# Side-chain swaps in a nanobody against an ankyrin repeat domain-containing protein

The starting design is a 126-residue nanobody (VHH) that rests all three of its binding loops, the CDRs, against an ankyrin repeat domain-containing protein from Actinomycetota. The target sequence may be just one domain of that protein.

Target: MSASDQLSLTLGPCFAVAVEDRFSPGLTGRTDRDYLSPPQPRDDALTLAALLLDSGADLDGDGPWQRALAGGRRTVRLVETDD

Starting nanobody: QVQLVESGGGLVQPGGSLRLSCAASGFTFDPDDIVMMGWFRQAPGQGLEAVAAILVNVGPTYYADSVKGRFTISRDNSKNTLYLQMNSLRAEDTAVYYCAAQENGLTWRPEDYDYWGQGTLVTVSS

Structure prediction before any mutation:
């Protein structure tokens, strides 16, 4: 039994955290990356987004937010799951 | 080459405890990489079930409802080792436990994990 298989009380919309990492061409062996988290309650999604941005402040809104990476940039946003 | 090696499995009575270890090697960690590591289990005749996961370098942990409050995932960055502390074990926890890693990903679905250990058997029986 996994967390995703449990029958759950669905209260309000859930959000996935979408992340885009983009790197300077030819600088490293690292390639552009896209990630999408599983859906989760908004507060959990904002907490995850803040951690991925290495932010010391609470985030507000749905983004996009950005941070520098070594050789690139990370863009993070919340994506509301199926309407 | 990324390699994951589990240890710490064995026979234990209900209510007992075990700590599983997963020695990871071959990772070329970039501090900005999103790496999800976790424990999955497969009971005889069953599919893989996600047990617990941790975002390496970032810190959030995730647990299956069936193990919340009983199991704790942790990582020792200095030893590059993932742990699963299993307390209050029950017969239904009997399974082969696998350490797995998803380089540059944020899910805990087994099909999204790139690297897998060979498994360590945990048997909970009187």
């Amino acid at each position: 039994m996994s967390a995703s298989d449990q029958l759950s009380l669905t209260l309000g919309p859930c959000f996935a955290v979408a992340v885009e990492d983009r790197f300077s061409p030819g600088l490293t062996g690292r390639t552009d990356r896209d990630y999408l988290s599983p859906p989760q309650p908004r507060d959990d999604a904002l907490t995850l987004a803040a951690l991925l941005l290495d932010s010391g402040a609470d985030l507000d809104g749905d983004g996009p937010w950005q941070r520098a990476l070594a050789g690139g940039r990370r863009t993070v946003r919340l994506v509301e799951t199926d309407d | 080459q990324v390699q994951l090696v589990e240890s710490g499995g064995g026979l234990v009575q209900p209510g007992g405890s075990l700590r599983l270890s997963c020695a990871a090697s071959g990772f070329t960690f970039d501090p900005d990489d999103i790496v999800m590591m976790g424990w999955f289990r497969q009971a005889p005749g069953q599919g893989l079930e996600a047990v617990a996961a941790i975002l390496v370098n970032v810190g959030p942990t995730y647990y299956a409802d069936s193990v919340k409050g009983r199991f704790t995932i942790s990582r020792d960055n200095s030893k590059n080792t993932l742990y699963l502390q299993m307390n209050s074990l029950r017969a239904e926890d009997t399974a082969v436990y696998y350490c797995a890693a998803q380089e540059n990903g944020l899910t805990w679905r087994p099909e999204d994990y790139d690297y897998w250990g060979q498994g360590t058997l945990v048997t909970v029986s009187s």

Residues are numbered sequentially along each chain, not by an antibody scheme. All structures and binding effects here are computed, and none has been checked by experiment.

CDR1 brings acidic side chains to the target's arginines: binder D30, D32 and D33 form salt bridges with target R30, R67 and R33, respectively. Beside them, binder I34 sits against target Y35, L52 and R74. In CDR2, V58 and P60 both lean on L51 in a target helix. In CDR3, N104 hydrogen-bonds to target R33 and Y35, L106 lies along target Y35, L36 and S37, and W108 meets target P38.

Each mutant is made from, and compared with, the baseline: the best design so far.

## I34R

Replacing I34 in CDR1 with arginine gives a mutant that is predicted to bind more weakly. The isoleucine nestles against target Y35, L52 and R74, whereas the mutant has no reliable placement on the target. A long, positive side chain plausibly suits neither the nonpolar surface nor the like charge of R74. The swap is dropped.

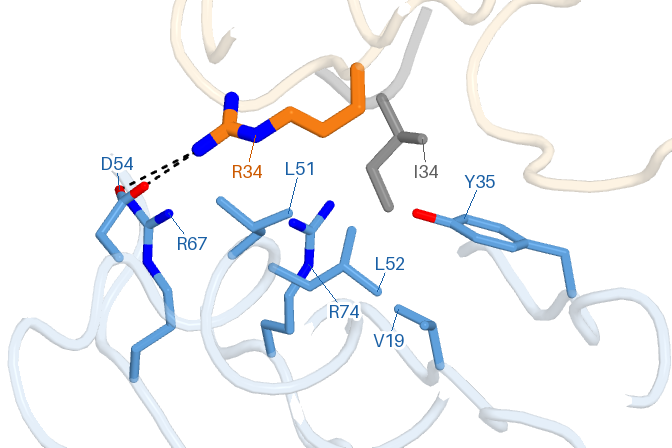
I34R near target Y35, L52 and R74, with the old side chain in gray, the new one in orange and target residues in blue. Only one of the repeated predictions is pictured each time, with dashes for its possible hydrogen bonds; the text goes by what most predictions agree on, which may be fewer bonds.

## D32G, I34W and P60M

With D32G and I34W in CDR1 and P60M in CDR2, the nanobody is less likely to bind, by the model. Besides pairing with target R67, D32 touches target L69 and makes a backbone hydrogen bond to R74. Glycine removes the charge and loosens the loop, tryptophan may crowd the space I34 fills, and methionine replaces a rigid proline against target L51. The model finds no convincing arrangement, so no single swap can be blamed, and none is kept.

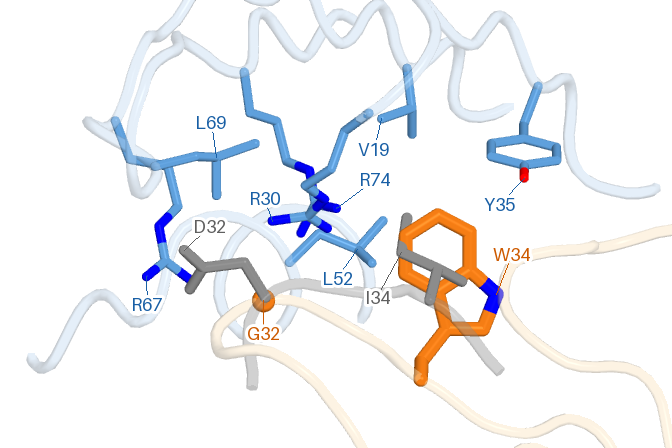
I34W and D32G among target Y35, L52, R67, L69 and R74.

## L106F

The CDR3 swap L106F leaves predicted binding about the same. Phenylalanine keeps the leucine's contacts with target Y35, L36 and S37 and reaches L48, while binder V58 picks up target L52. Touching more of the target does not automatically improve a design, and the baseline stays.

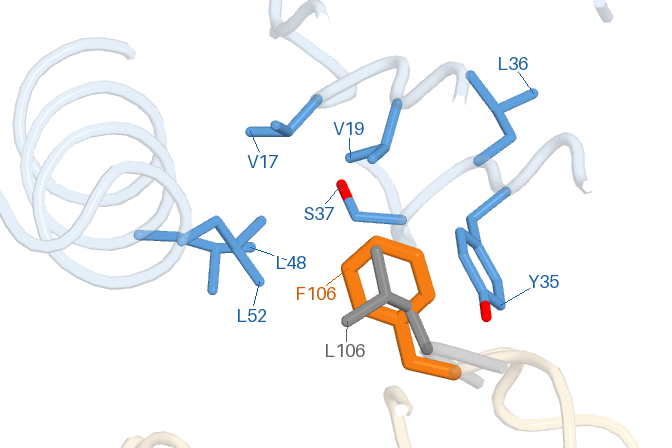
L106F beside target Y35, L36, S37 and L48.

## L55I

L55I, in CDR2, is about as likely to bind as the baseline, by the model. Leucine and isoleucine both only graze target L48, so moving a branch in the side chain probably changes little here. Leucine is retained.

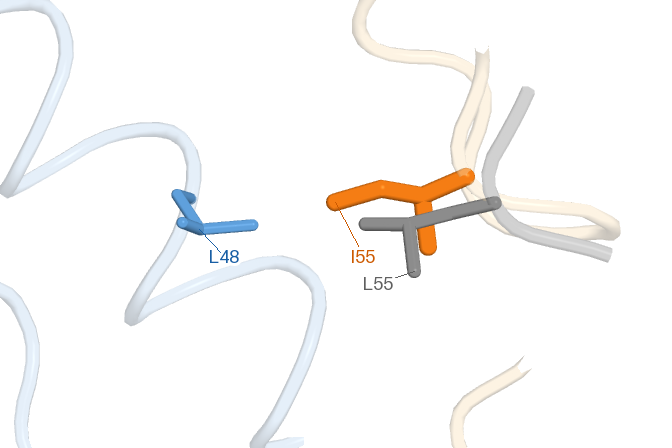
L55I next to target L48.

## N104Y

Tyrosine in place of CDR3's N104 makes no appreciable difference to predicted binding. The ring still lies against target R33 and Y35, but the asparagine's hydrogen bonds to them are gone. Either those bonds are worth little or the broader ring makes up for them. The baseline is unchanged.

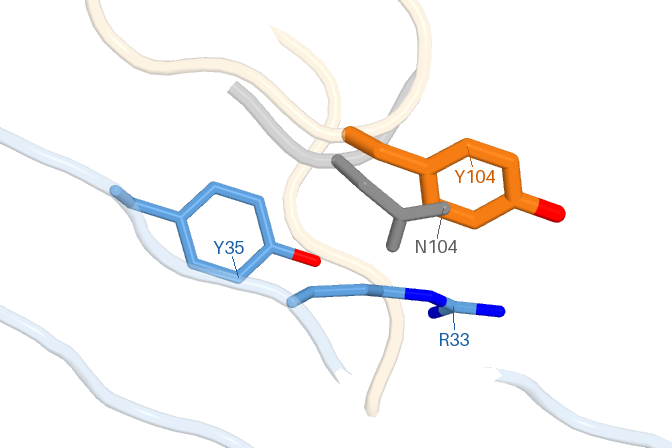
N104Y with target R33 and Y35.

## D30E, D32L and I34L

The CDR1 mutant carrying D30E, D32L and I34L is predicted to bind far more weakly, and it settles into no dependable pose. D30E lengthens the acid that pairs with target R30, D32L removes the one that pairs with target R67, and I34L reshapes the side chain against target Y35 and L52. The lost charge is a natural suspect, but the swaps cannot be separated. All are discarded.

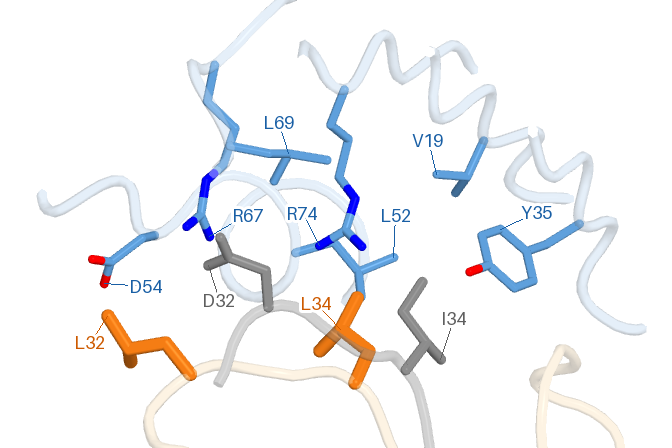
D32L and I34L, with the mutant laid onto the earlier design's pose, near target Y35, L52, R67, L69 and R74.

## G105Y

By the model, G105Y in CDR3 makes the nanobody less likely to bind. Glycine only brushes target Y35, and with tyrosine the placement of the binder becomes uncertain. There may be no room for a ring, or the loop may need a backbone shape that glycine adopts more easily. Glycine stays.

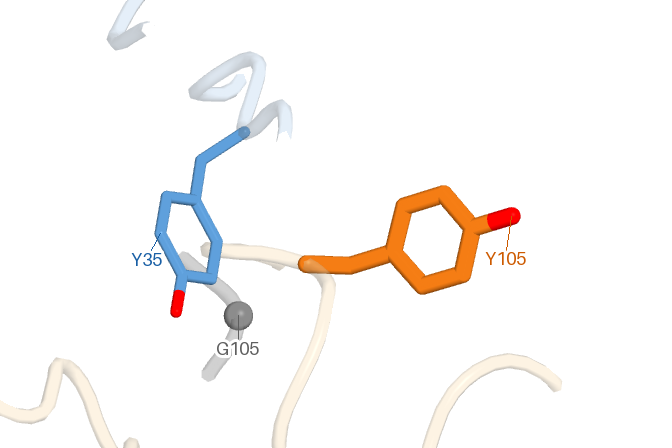
G105Y beside target Y35.

## L106M

With methionine replacing L106 in CDR3, the mutant is predicted to bind more tightly. It covers the same target residues, Y35, L36 and S37, and the new contacts appear elsewhere: binder I34 reaches target V19, and binder V58 reaches target L52.

A flexible, unbranched side chain may let the surfaces settle together better. The V58 contact is unlikely to be the whole explanation, since L106F gains it without benefit. L106M enters the baseline.

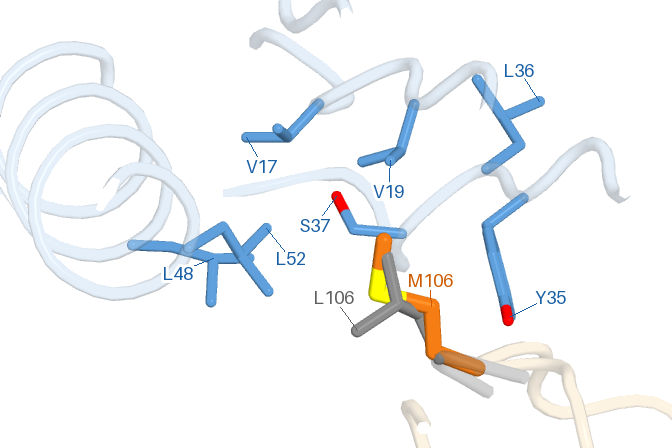
L106M among target V19, Y35, L36, S37 and L52.

## M36K, N104W and T107W

Combining M36K in CDR1 with N104W and T107W in CDR3 yields a mutant far less likely to bind, by the model. In the baseline, binder M36 has no steady contact with the target, N104 touches and hydrogen-bonds to target R33, and T107 skims target L36. The mutant's pose is too uncertain to read. Lysine might disturb the nanobody's own packing, or the tryptophans might crowd CDR3. None of these swaps goes forward.

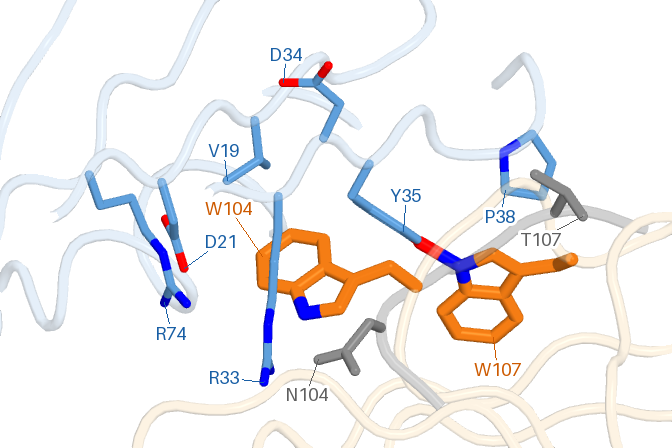
N104W and T107W near target R33, Y35 and P38.

## I34R in the M106 background

I34R, now made alongside M106, is predicted to bind far more weakly than the baseline. Here the isoleucine touches target V19 as well as Y35, L52 and R74, and arginine again leaves the model without a trustworthy complex. A loss in both backgrounds strengthens the inference that this largely nonpolar site tolerates a long, charged side chain poorly. I34 is kept.

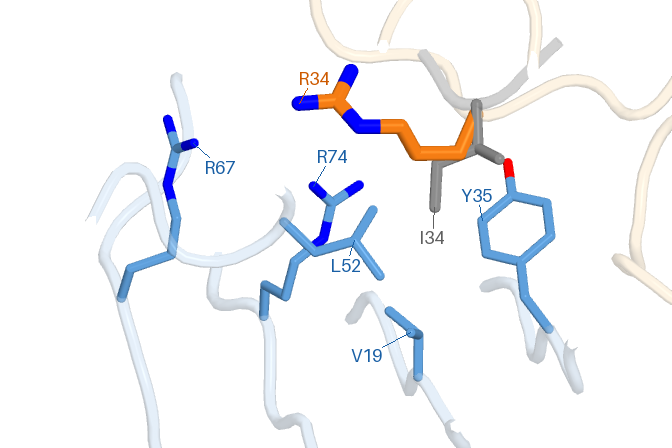
I34R surrounded by target V19, Y35, L52, R67 and R74.

## P60V

Swapping P60 in CDR2 for valine makes binding more likely, by the model. Proline rests on target L51, while valine rests on L48, about one turn along the same helix. Binder V58 gives up its contact with target L52. Removing the proline ring may free the loop to set a small hydrophobic group more comfortably against the helix. This mutant becomes the baseline.

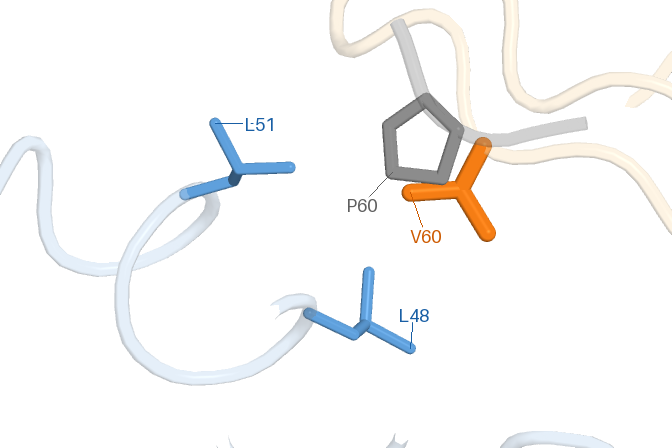
P60V against target L48 and L51.

## T107S

The CDR3 mutant T107S is predicted to bind more tightly. Threonine only just reaches target L36 and serine makes no lasting contact, so the position's own contacts do not explain the gain. Its neighbor M106, however, now touches target V19, which suggests that losing a methyl group lets the loop shift. S107 joins M106 and V60 in the baseline.

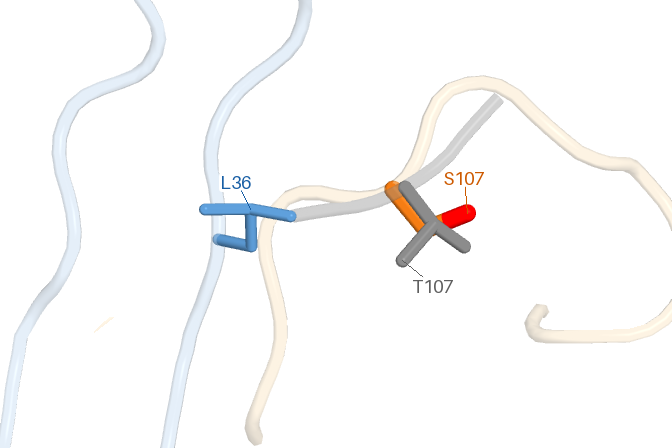
T107S near target L36.

## N104D, G105A and M106F

Made together in CDR3, N104D, G105A and M106F give a mutant predicted to bind far more weakly. The local contacts do not show why: D104 adds a salt bridge to its contact with target R33, A105 grazes target Y35 as glycine does, and F106 keeps the methionine's partners and adds target P38.

Farther away, binder Y62 loses the hydrogen bond it makes to target Q40 in the baseline, perhaps a sign that the binder sits differently. The loss cannot be assigned to one swap, and all three are set aside.

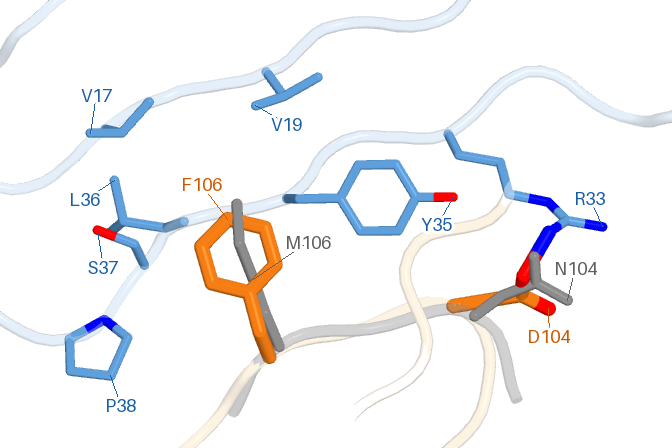
M106F and N104D with target V19, R33, Y35, L36, S37 and P38.

## L55I, N104F and W108F

The mutant with L55I in CDR2 and N104F and W108F in CDR3 is more likely to bind, by the model. Each position keeps the contact it has in the current baseline: 55 now sits against target L48, 104 lies on target R33, and 108 only brushes target P38. Elsewhere, binder I34 gains a backbone hydrogen bond to target Y35, and binder M106 reaches target L52.

The benefit may therefore come from closer seating of the interface as a whole. No one swap can take the credit, and all three pass into the baseline.

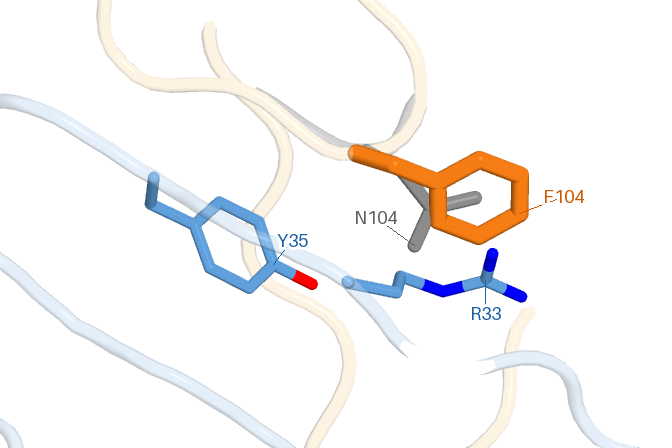
N104F beside target R33 and Y35.

## F104N

Returning binder F104 to asparagine leaves predicted binding essentially level. Asparagine stays against target R33 and adds a hydrogen bond to target Y35. The ring thus seems dispensable, which points to I55, F108 or their combination as the source of the preceding gain, although L55I alone is neutral in the starting design. The baseline keeps F104.

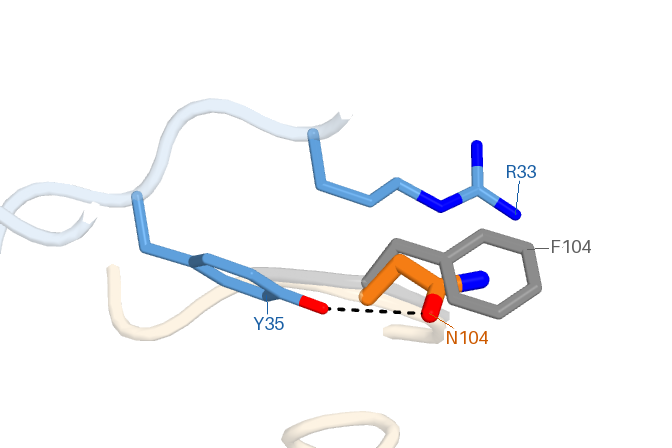
F104N with target R33 and Y35.

## F104D

With aspartate replacing binder F104, the mutant is predicted to bind more weakly. It stays on target R33 and forms a salt bridge there, but binder M106 loses target L52.

Asparagine is nearly the same size and is tolerated, as are the aromatic rings of tyrosine and phenylalanine, so charge is the likely problem. Stripping water from a carboxylate is costly, and target R33 already has a partner in binder D33. The swap is not adopted.

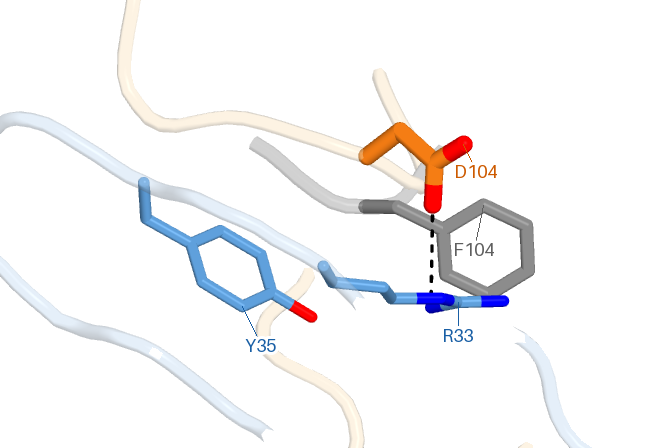
F104D next to target R33 and Y35.

## The final design and what the target favors

The best design carries L55I, P60V, N104F, L106M, T107S and W108F. It is predicted to bind far more tightly than the starting nanobody, and its interface is modelled with confidence.

Final nanobody: QVQLVESGGGLVQPGGSLRLSCAASGFTFDPDDIVMMGWFRQAPGQGLEAVAAIIVNVGVTYYADSVKGRFTISRDNSKNTLYLQMNSLRAEDTAVYYCAAQEFGMSFRPEDYDYWGQGTLVTVSS

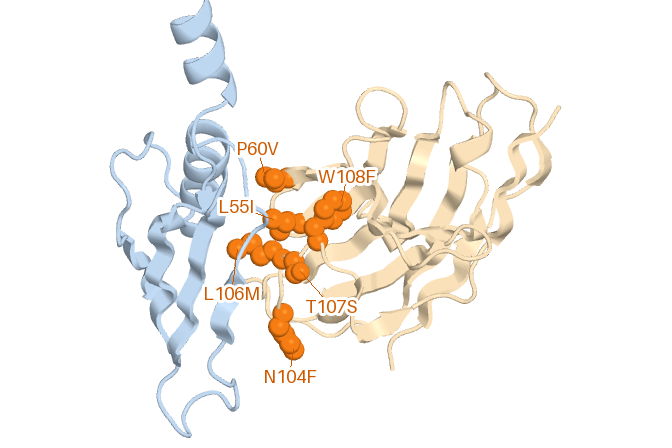
The whole final complex, with the target in pale blue, the binder in pale orange and side chains that differ from the start as orange spheres.

The predictions favor an acidic CDR1 facing the target's arginines, with binder D30 on target R30, D32 on R67, and D33 on both R30 and R33. These acids are never swapped alone, so their individual worth is uncertain. Next to them, the predictions favor keeping the hydrophobic I34 against target V19, Y35, L52 and R74.

In CDR2, modest nonpolar side chains at 55, 58 and 60 suit the target helix at L48 and L51, with valine preferred to proline at 60, while binder Y62 meets target P38 and Q40. In CDR3, the favored pattern is glycine at 105, a flexible methionine at 106 along target Y35 to S37, and a small serine at 107. Position 104 accepts uncharged asparagine, tyrosine or phenylalanine against target R33.

The predictions argue against arginine at binder position 34, aspartate at 104 and tyrosine at 105, and, less directly, against changing D32 and I34 together. On this target they tend to reward subtle, uncharged adjustments around an intact CDR1, and an added contact or salt bridge does not by itself make a better design.